# Designing a minibinder for a ribosomal L11 protein

The target is a eukaryotic ribosomal protein L11 C-terminal domain-containing protein. Its binding site spans a patch of strands and several helices and loops, mixing charged side chains with nonpolar surfaces.

Target sequence: MPPKFDPSQVVDVFVRVTGGEVGAASSLAPKIGPLGLSPKKIGEDIAKETAKDWKGLRVTVKLTVQNRQAKVTVVPSAAALVIKALKEPERDRKKTKNIKHNGNISLDDVVEIAKVMRTRSMAKELAGTVKEILGTCVSVGCTVDGKDPKDLQQEISDGDVEVPQD

Starting binder, 64 residues: GYSVLEEFFRFLERRGVDYDKAYRRYGRYDDNFLLFLDYFEDYGDEDPELRRALEEFMREYRRR

The two are predicted to dock like this:
């Protein structure tokens, strides 16, 4: 198996996965086989890297390939993080069911999600990223602090709700 | 001024990437770049030229 390119060059490969699951090697092989990587090994690395924070969620991973090795980085997804926050376990849940499509998260949850998403957000300040996450909450259908997320977006724009600066 | 997504579409036009296809699929997210990114990842690898352009745009835009 001769190398096609200079192995010391960095190549990014993007793969869509379900967190925590070892995907089919047939979907990985065309993308990474020519780079000298084992689809089985990389599939296991992806499953491990996505199992803790992204289990069951559809996310993209970035494989940074250099010298026939790959670093697995999860590309953060605002929708996935909102959905994850809606499903956050209670201390004892058998008696209370959260309504997934009508669920509620706190503004503090939104701020923490926004901090994670700062790496992908183009907003100048964290408050802009928070308003983007509130827009994701509109799309998902959840409330924030029991309010319509659109109302919170406006309150932040008006200065009525303070958001930490990054 | 232009939204971040509008700037991205202008970036595509300057590079000769298929602006009409991208706009038709994603143009409705004008004020929410992160929501656009979520939908972009759902269609992911169907257009590697568009992904390369997006990643380059984001790198350049963050530098101001």

All structures and binding effects here are computed, and none has been tested experimentally. Each variant is made from, and compared with, the best design so far, called the parent. Target residues are marked as such; all others belong to the binder.

## Asn32 to Lys, Leu34 to Tyr, Leu35 to Ser

Loop residue Asn32 hydrogen-bonds to the backbone of target Glu132. In helix 3, Leu34 nestles among target Met117, Arg120, Ser121 and Glu132, while Leu35 touches target Ser139. Would you keep this variant or drop it?

Result: Drop it; predicted binding suffers greatly. No reliable pose emerges. Tyrosine may be too bulky for the leucine's space, though any of the substitutions could contribute.

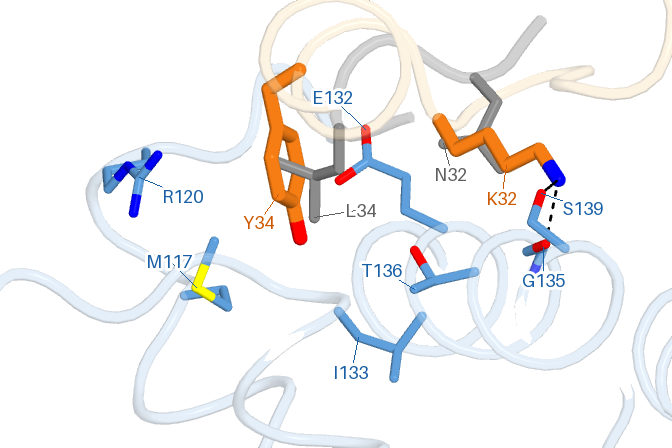
Leu34 to Tyr and Asn32 to Lys near target Met117, Arg120 and Glu132, with old side chains gray, new ones orange and target residues blue. These views use one predicted model apiece and draw its polar contacts as dashes; a bond that most other predictions lack is treated as absent in the text.

## Ala22 to Leu, Phe33 to Trp

Ala22, in helix 2, makes no lasting target contact. Phe33, in helix 3, rests on target Met122 and bonds through its backbone to target Glu132. Do these larger residues bring stronger predicted binding?

Result: Yes, stronger binding is predicted, and this becomes the parent. Trp33 keeps those contacts and adds a hydrogen bond to the backbone of target Arg120, while Asp38 loses one to target Ala78. Leu22 stays out of contact, so tryptophan's ring NH, a donor phenylalanine lacks, is a plausible but unisolated cause.

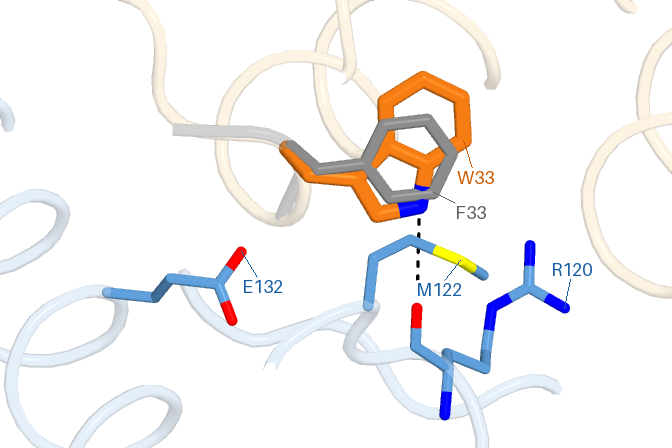
Phe33 to Trp beside target Arg120, Met122 and Glu132.

## Glu41 to Asp, Arg51 to Tyr

Glu41, in helix 3, hydrogen-bonds to target Thr60 and forms a salt bridge with target Arg120. Arg51, in helix 4, lies against target Phe14, near that same arginine. Do these substitutions reduce modeled affinity?

Result: Yes, modeled affinity seems to decrease. Tyr51 still touches target Phe14, and Asp41 keeps the salt bridge but loses target Thr60. Aspartate, one carbon shorter, may not reach it.

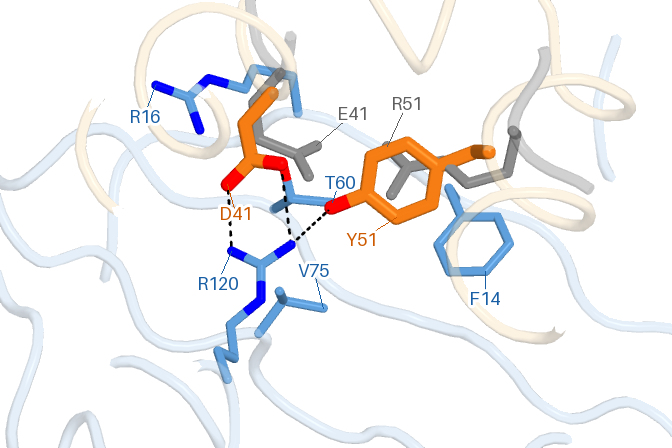
Glu41 to Asp and Arg51 to Tyr with target Phe14, Thr60 and Arg120.

## Trp33 to Lys, Arg62 to Asn

Trp33 and Arg62 both touch target Met122, and Arg62, in helix 4, also bonds to the backbone of target Thr119. Does replacing them weaken predicted binding?

Result: Yes, it is predicted to weaken greatly. The binder cannot be placed with confidence. Losing the aromatic ring, shortening residue 62, or both may loosen its hold around target Met122.

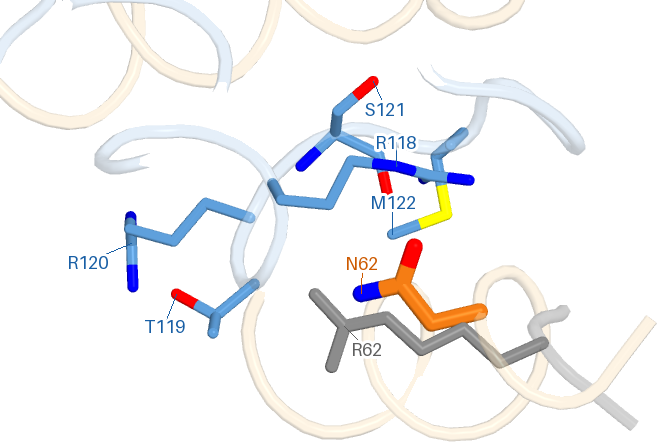
Arg62 to Asn, overlaid on the parent's pose, near target Thr119 and Met122.

## Asp42 to Trp, Arg51 to Leu, Met58 to Leu

Asp42, in helix 3, pairs with target Arg16, and Arg51 touches target Phe14. Met58, in helix 4, contacts target Arg120 and Met122. Is modeled binding impaired by these nonpolar replacements?

Result: Yes, it is impaired in the model. Trp42 lies against target Arg16 and Arg58, Leu51 retains target Phe14, and Leu58 reaches only target Met122. Glu41 also loses target Thr60. The new packing probably fails to repay the lost salt bridge and hydrogen bond.

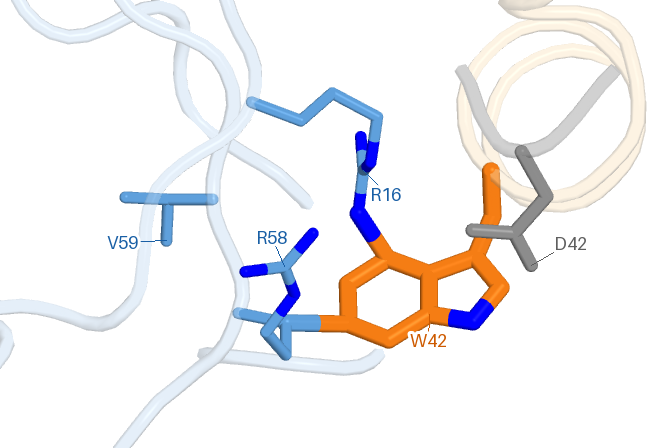
Asp42 to Trp beside target Arg16, Arg58 and Val59.

## Trp33 to Lys, Leu34 to Lys

Trp33 covers target Met122, Leu34 contacts target Met117 and Arg120, and both backbones bond to target Glu132. Would you keep the double lysine variant or drop it?

Result: Drop it; computed binding suffers badly. No dependable complex forms, perhaps because burying charges against methionines and beside an arginine is costly.

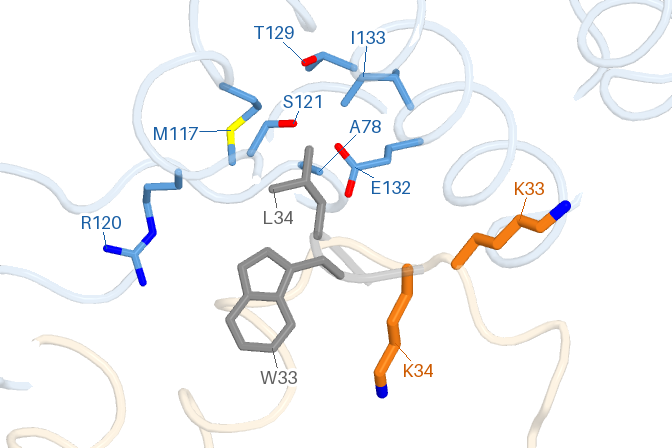
Trp33 to Lys and Leu34 to Lys, overlaid on the parent's pose, near target Met117, Arg120 and Glu132.

## Leu34 to Ile, Arg62 to His

Leu34 fills the space by target Met117, while Arg62 touches target Thr119 and Met122. Do isoleucine and histidine bring stronger predicted binding than the parent's?

Result: No; predicted binding roughly matches the parent's, and the parent stays. Ile34 keeps the same neighbors but loses its backbone bond to target Glu132. His62 bonds to the backbones of target Thr119 and Ser121. Both may be tolerated, or their effects may cancel.

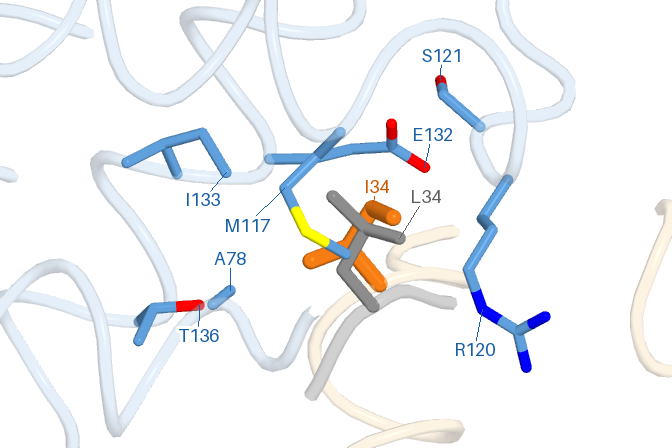
Leu34 to Ile among target Met117, Arg120, Ser121 and Glu132.

## Val4 to Leu, Asp38 to Lys, Arg62 to Leu

Val4, in helix 1, and Arg62 both touch target Met122. Asp38, in helix 3, hydrogen-bonds to target Ser77 and the backbone of target Ala79. Do these substitutions reduce expected affinity?

Result: Yes, expected affinity falls sharply. The pose becomes uncertain. Lysine cannot accept hydrogen bonds as aspartate does, making it a suspect, though it is not tested alone.

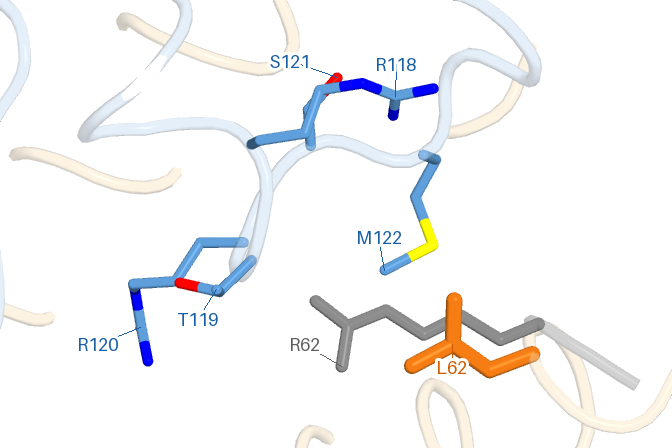
Arg62 to Leu, overlaid on the parent's pose, near target Thr119 and Met122.

## Glu41 to Ile, Met58 to Val

Glu41 links target Thr60 and Arg120, and Met58 spans target Arg120 and Met122. Do these branched replacements weaken computed binding?

Result: Yes, computed binding is far weaker. Ile41 only grazes target Thr60, and Val58 retains just target Met122. Leu37 loses target Arg120 and Asp38 loses target Ser77, suggesting that helix 3 sits less snugly.

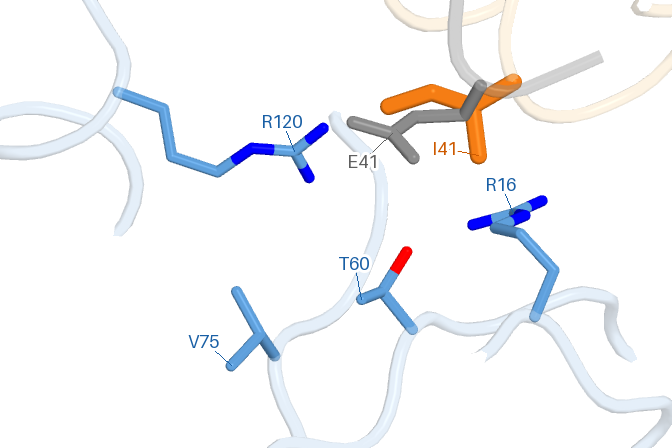
Glu41 to Ile near target Arg16, Thr60 and Arg120.

## Arg28 to Lys, Asp45 to Val, Met58 to Arg

Loop residue Arg28 and helix 3 residue Asp45 have no persistent target partners in this parent. Met58 touches target Arg120 and Met122. Is predicted binding impaired by this combination?

Result: Yes, the prediction is impaired binding. Lys28 stays out of contact, and Val45 meets target Arg16. Binder Arg58 bonds to the backbone of target Thr119 but leaves target Arg120, possibly through charge repulsion.

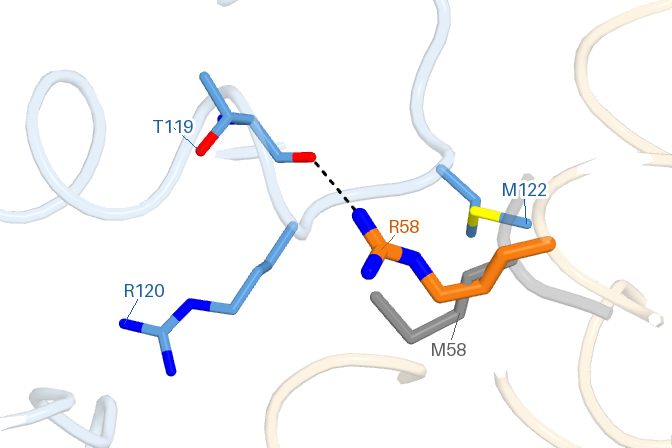
Met58 to Arg beside target Thr119, Arg120 and Met122.

## Trp33 to Phe, Leu35 to Phe

Trp33 bonds to the backbone of target Arg120, and Leu35 touches target Ser139. Would you keep the double phenylalanine variant or drop it?

Result: Drop it; modeled binding suffers severely. No convincing pose is found. Since the starting design docks with Phe33, crowding by Phe35 may add to the loss of tryptophan's hydrogen bond.

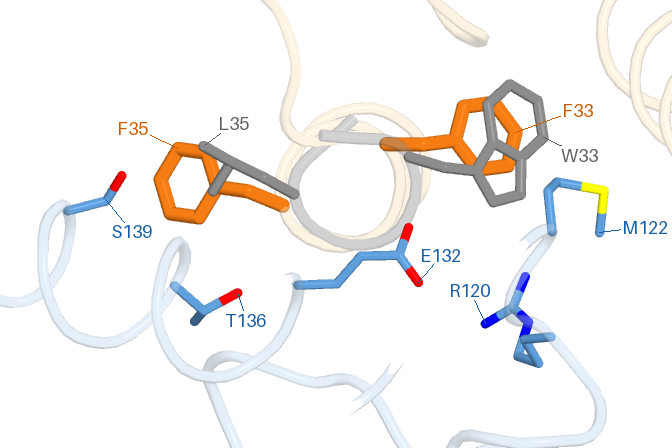
Trp33 to Phe and Leu35 to Phe near target Arg120, Met122 and Ser139.

## Tyr39 to Lys, Asp45 to Val, Asp47 to His

Tyr39 and Asp45, in helix 3, and Asp47, in the following loop, lack consistent target contacts. Does replacing them bring stronger predicted binding?

Result: Yes, predicted binding strengthens, and this becomes the parent. Lys39 hydrogen-bonds to target Ser139, and Val45 settles against target Val15 and Arg16. The wider interface may help, as may the less negative charge. Val45 also appears in an earlier losing variant, so credit remains unassigned.

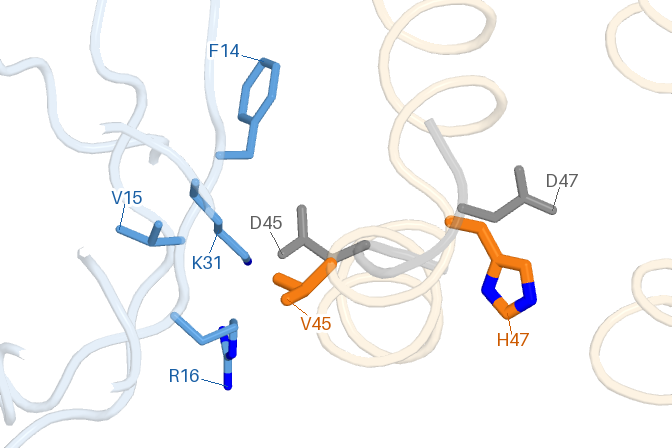
Asp45 to Val and Asp47 to His near target Val15, Arg16 and Lys31.

## Leu34 to Ala, Met58 to Lys

Leu34 and Met58 both lie against target Arg120, and they touch target Met117 and Met122 respectively. Do alanine and lysine reduce computed affinity?

Result: Yes, computed affinity drops steeply. The binder's placement is unresolved. Alanine probably leaves a cavity, while lysine may repel target Arg120.

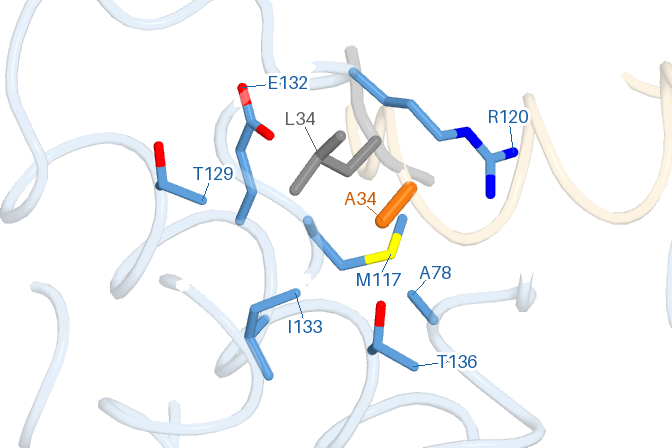
Leu34 to Ala among target Met117, Arg120 and Glu132.

## Leu34 to Asn, Glu41 to Gln

Leu34 contacts target Met117, Arg120, Ser121 and Glu132. Glu41 now touches target Arg16 and bonds to target Thr60. Do these amides weaken predicted binding?

Result: Yes, a large loss is predicted. Gln41 preserves both contacts, but Asn34 engages only target Glu132, to which Trp33 loses its backbone bond. Lost nonpolar packing is the likelier cause, although removing Glu41's charge may matter too.

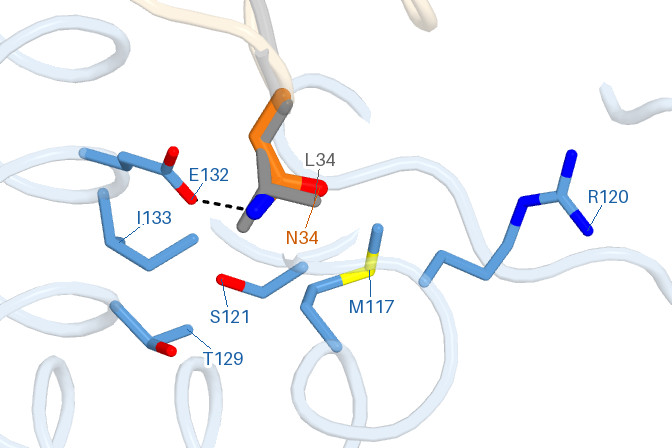
Leu34 to Asn near target Met117, Ser121 and Glu132.

## Trp33 to His, Glu41 to His, Glu55 to Val

Trp33 rests on target Met122, and Glu41 bonds to target Thr60. Glu55, in helix 4, touches target Phe14 and pairs with target Arg120. Is modeled binding impaired by these substitutions?

Result: Yes, modeled binding is severely impaired. There is no trustworthy pose to inspect, but a smaller ring and the removal of acids near target arginines could both hurt.

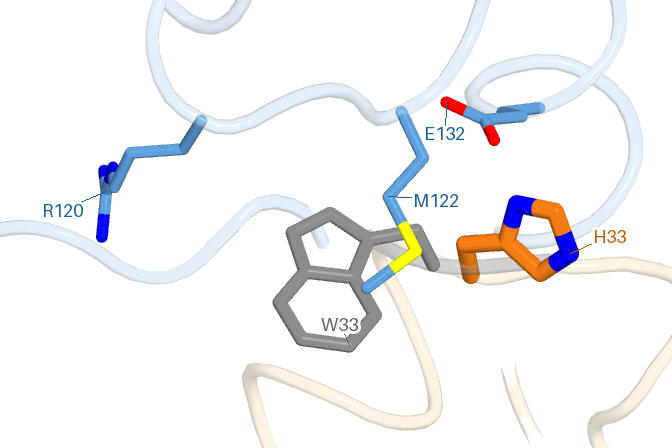
Trp33 to His beside target Arg120, Met122 and Glu132.

## Trp33 to Asn, Met58 to Gln

Trp33 and Met58 each contact target Arg120 and Met122. Would you keep this more polar variant or drop it?

Result: Drop it; predicted binding is far poorer. The binder shifts, and Asn33 merely brushes target Gly135 and Gln153. Gln58 bonds to the backbones of target Thr119 and Ser121, but Asn32 loses target Glu132 and Leu34 loses target Met117. The large ring may help hold its neighbors in place.

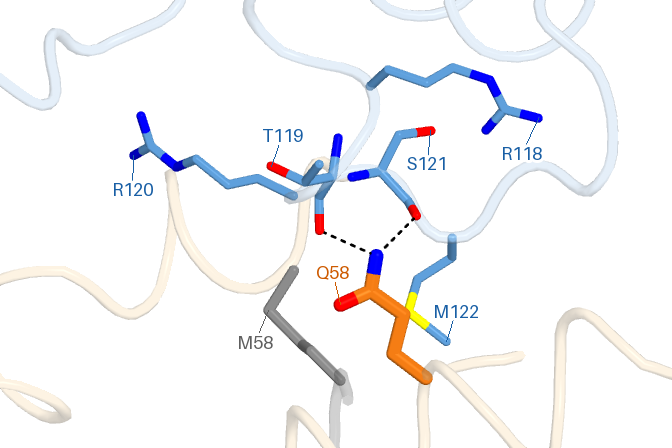
Met58 to Gln near target Thr119, Ser121 and Met122.

## Trp33 to Phe, Leu34 to Arg, Lys39 to Tyr

Trp33 bonds to the backbone of target Arg120, Leu34 touches target Met117, and Lys39 bonds to target Ser139. Do these substitutions reduce predicted affinity?

Result: Yes, predicted affinity decreases greatly. Modeling yields no secure arrangement. Two substitutions restore starting residues, so a bulky charge at position 34, beside target Arg120, is the leading suspect.

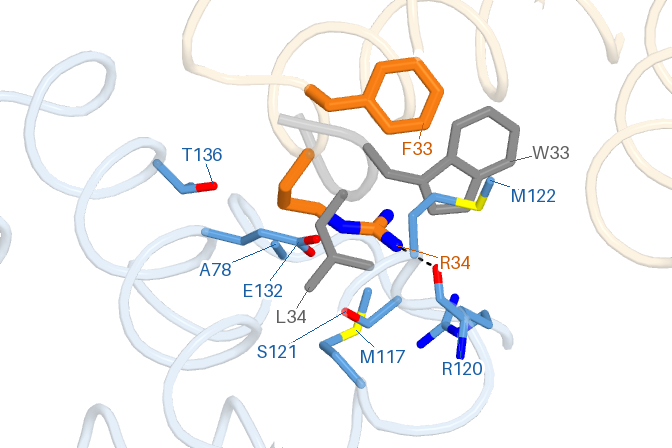
Leu34 to Arg and Trp33 to Phe near target Met117, Arg120 and Met122.

## Tyr43 to Phe, Met58 to Glu

Tyr43, in helix 3, has no regular target partner, while Met58 lies against target Arg120 and Met122. Does this pair weaken computed binding?

Result: No, computed binding strengthens, and both substitutions are kept. Glu58 forms a salt bridge with target Arg120 while still touching target Met122, and Glu55 now pairs with target Lys62. Phe43 stays out of contact, so charge pairing is the likely, though unisolated, explanation.

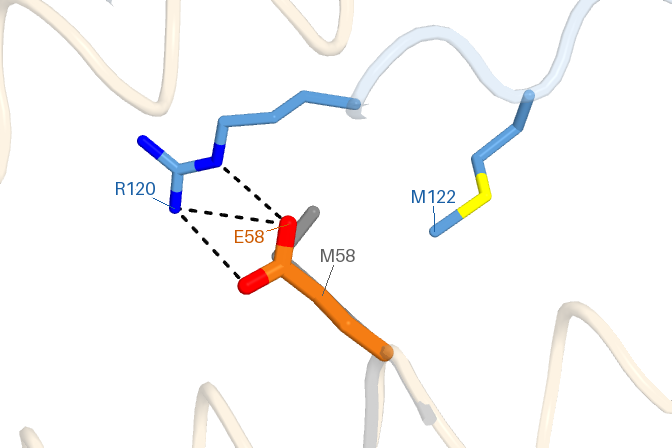
Met58 to Glu beside target Arg120 and Met122.

## The final design

This last variant is the best overall, predicted to bind far better than the start. It carries Ala22 to Leu, Phe33 to Trp, Tyr39 to Lys, Tyr43 to Phe, Asp45 to Val, Asp47 to His and Met58 to Glu.

Final sequence: GYSVLEEFFRFLERRGVDYDKLYRRYGRYDDNWLLFLDKFEDFGVEHPELRRALEEFEREYRRR

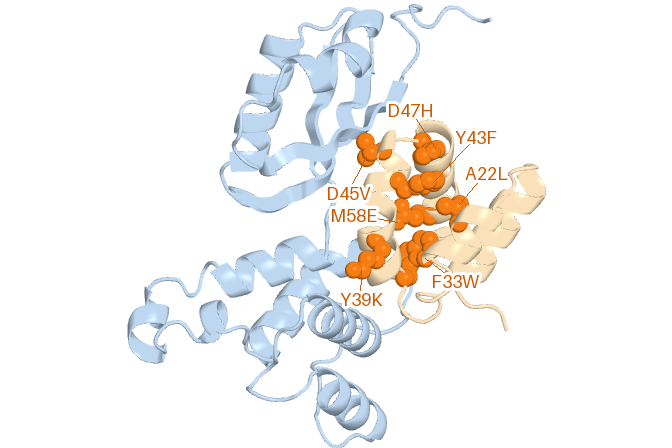
The final complex, with the target pale blue, the binder pale orange and side chains that differ from the start as orange spheres.

## What this target wants from a binder

The predictions favor a nonpolar core: tryptophan at binder position 33 against target Met122, and leucine or isoleucine at 34 against target Met117. Val4, Tyr61 and Arg62 also surround target Met122, with Arg62 adding hydrogen bonds to the nearby target backbone.

Around this core they favor acids: Asp38 for target Ser77, Glu41 for target Thr60, Asp42 for target Arg16, Glu55 for target Lys62 and Glu58 for target Arg120. A hydrogen-bond donor at 39 and a small nonpolar side chain at 45 extend the modeled interface.

They disfavor small or charged residues at 33; tiny, polar, charged or aromatic residues at 34; positive charge at 38 or 58; and replacement of Leu35 or Glu41. Because every variant combines substitutions, each preference is an inference.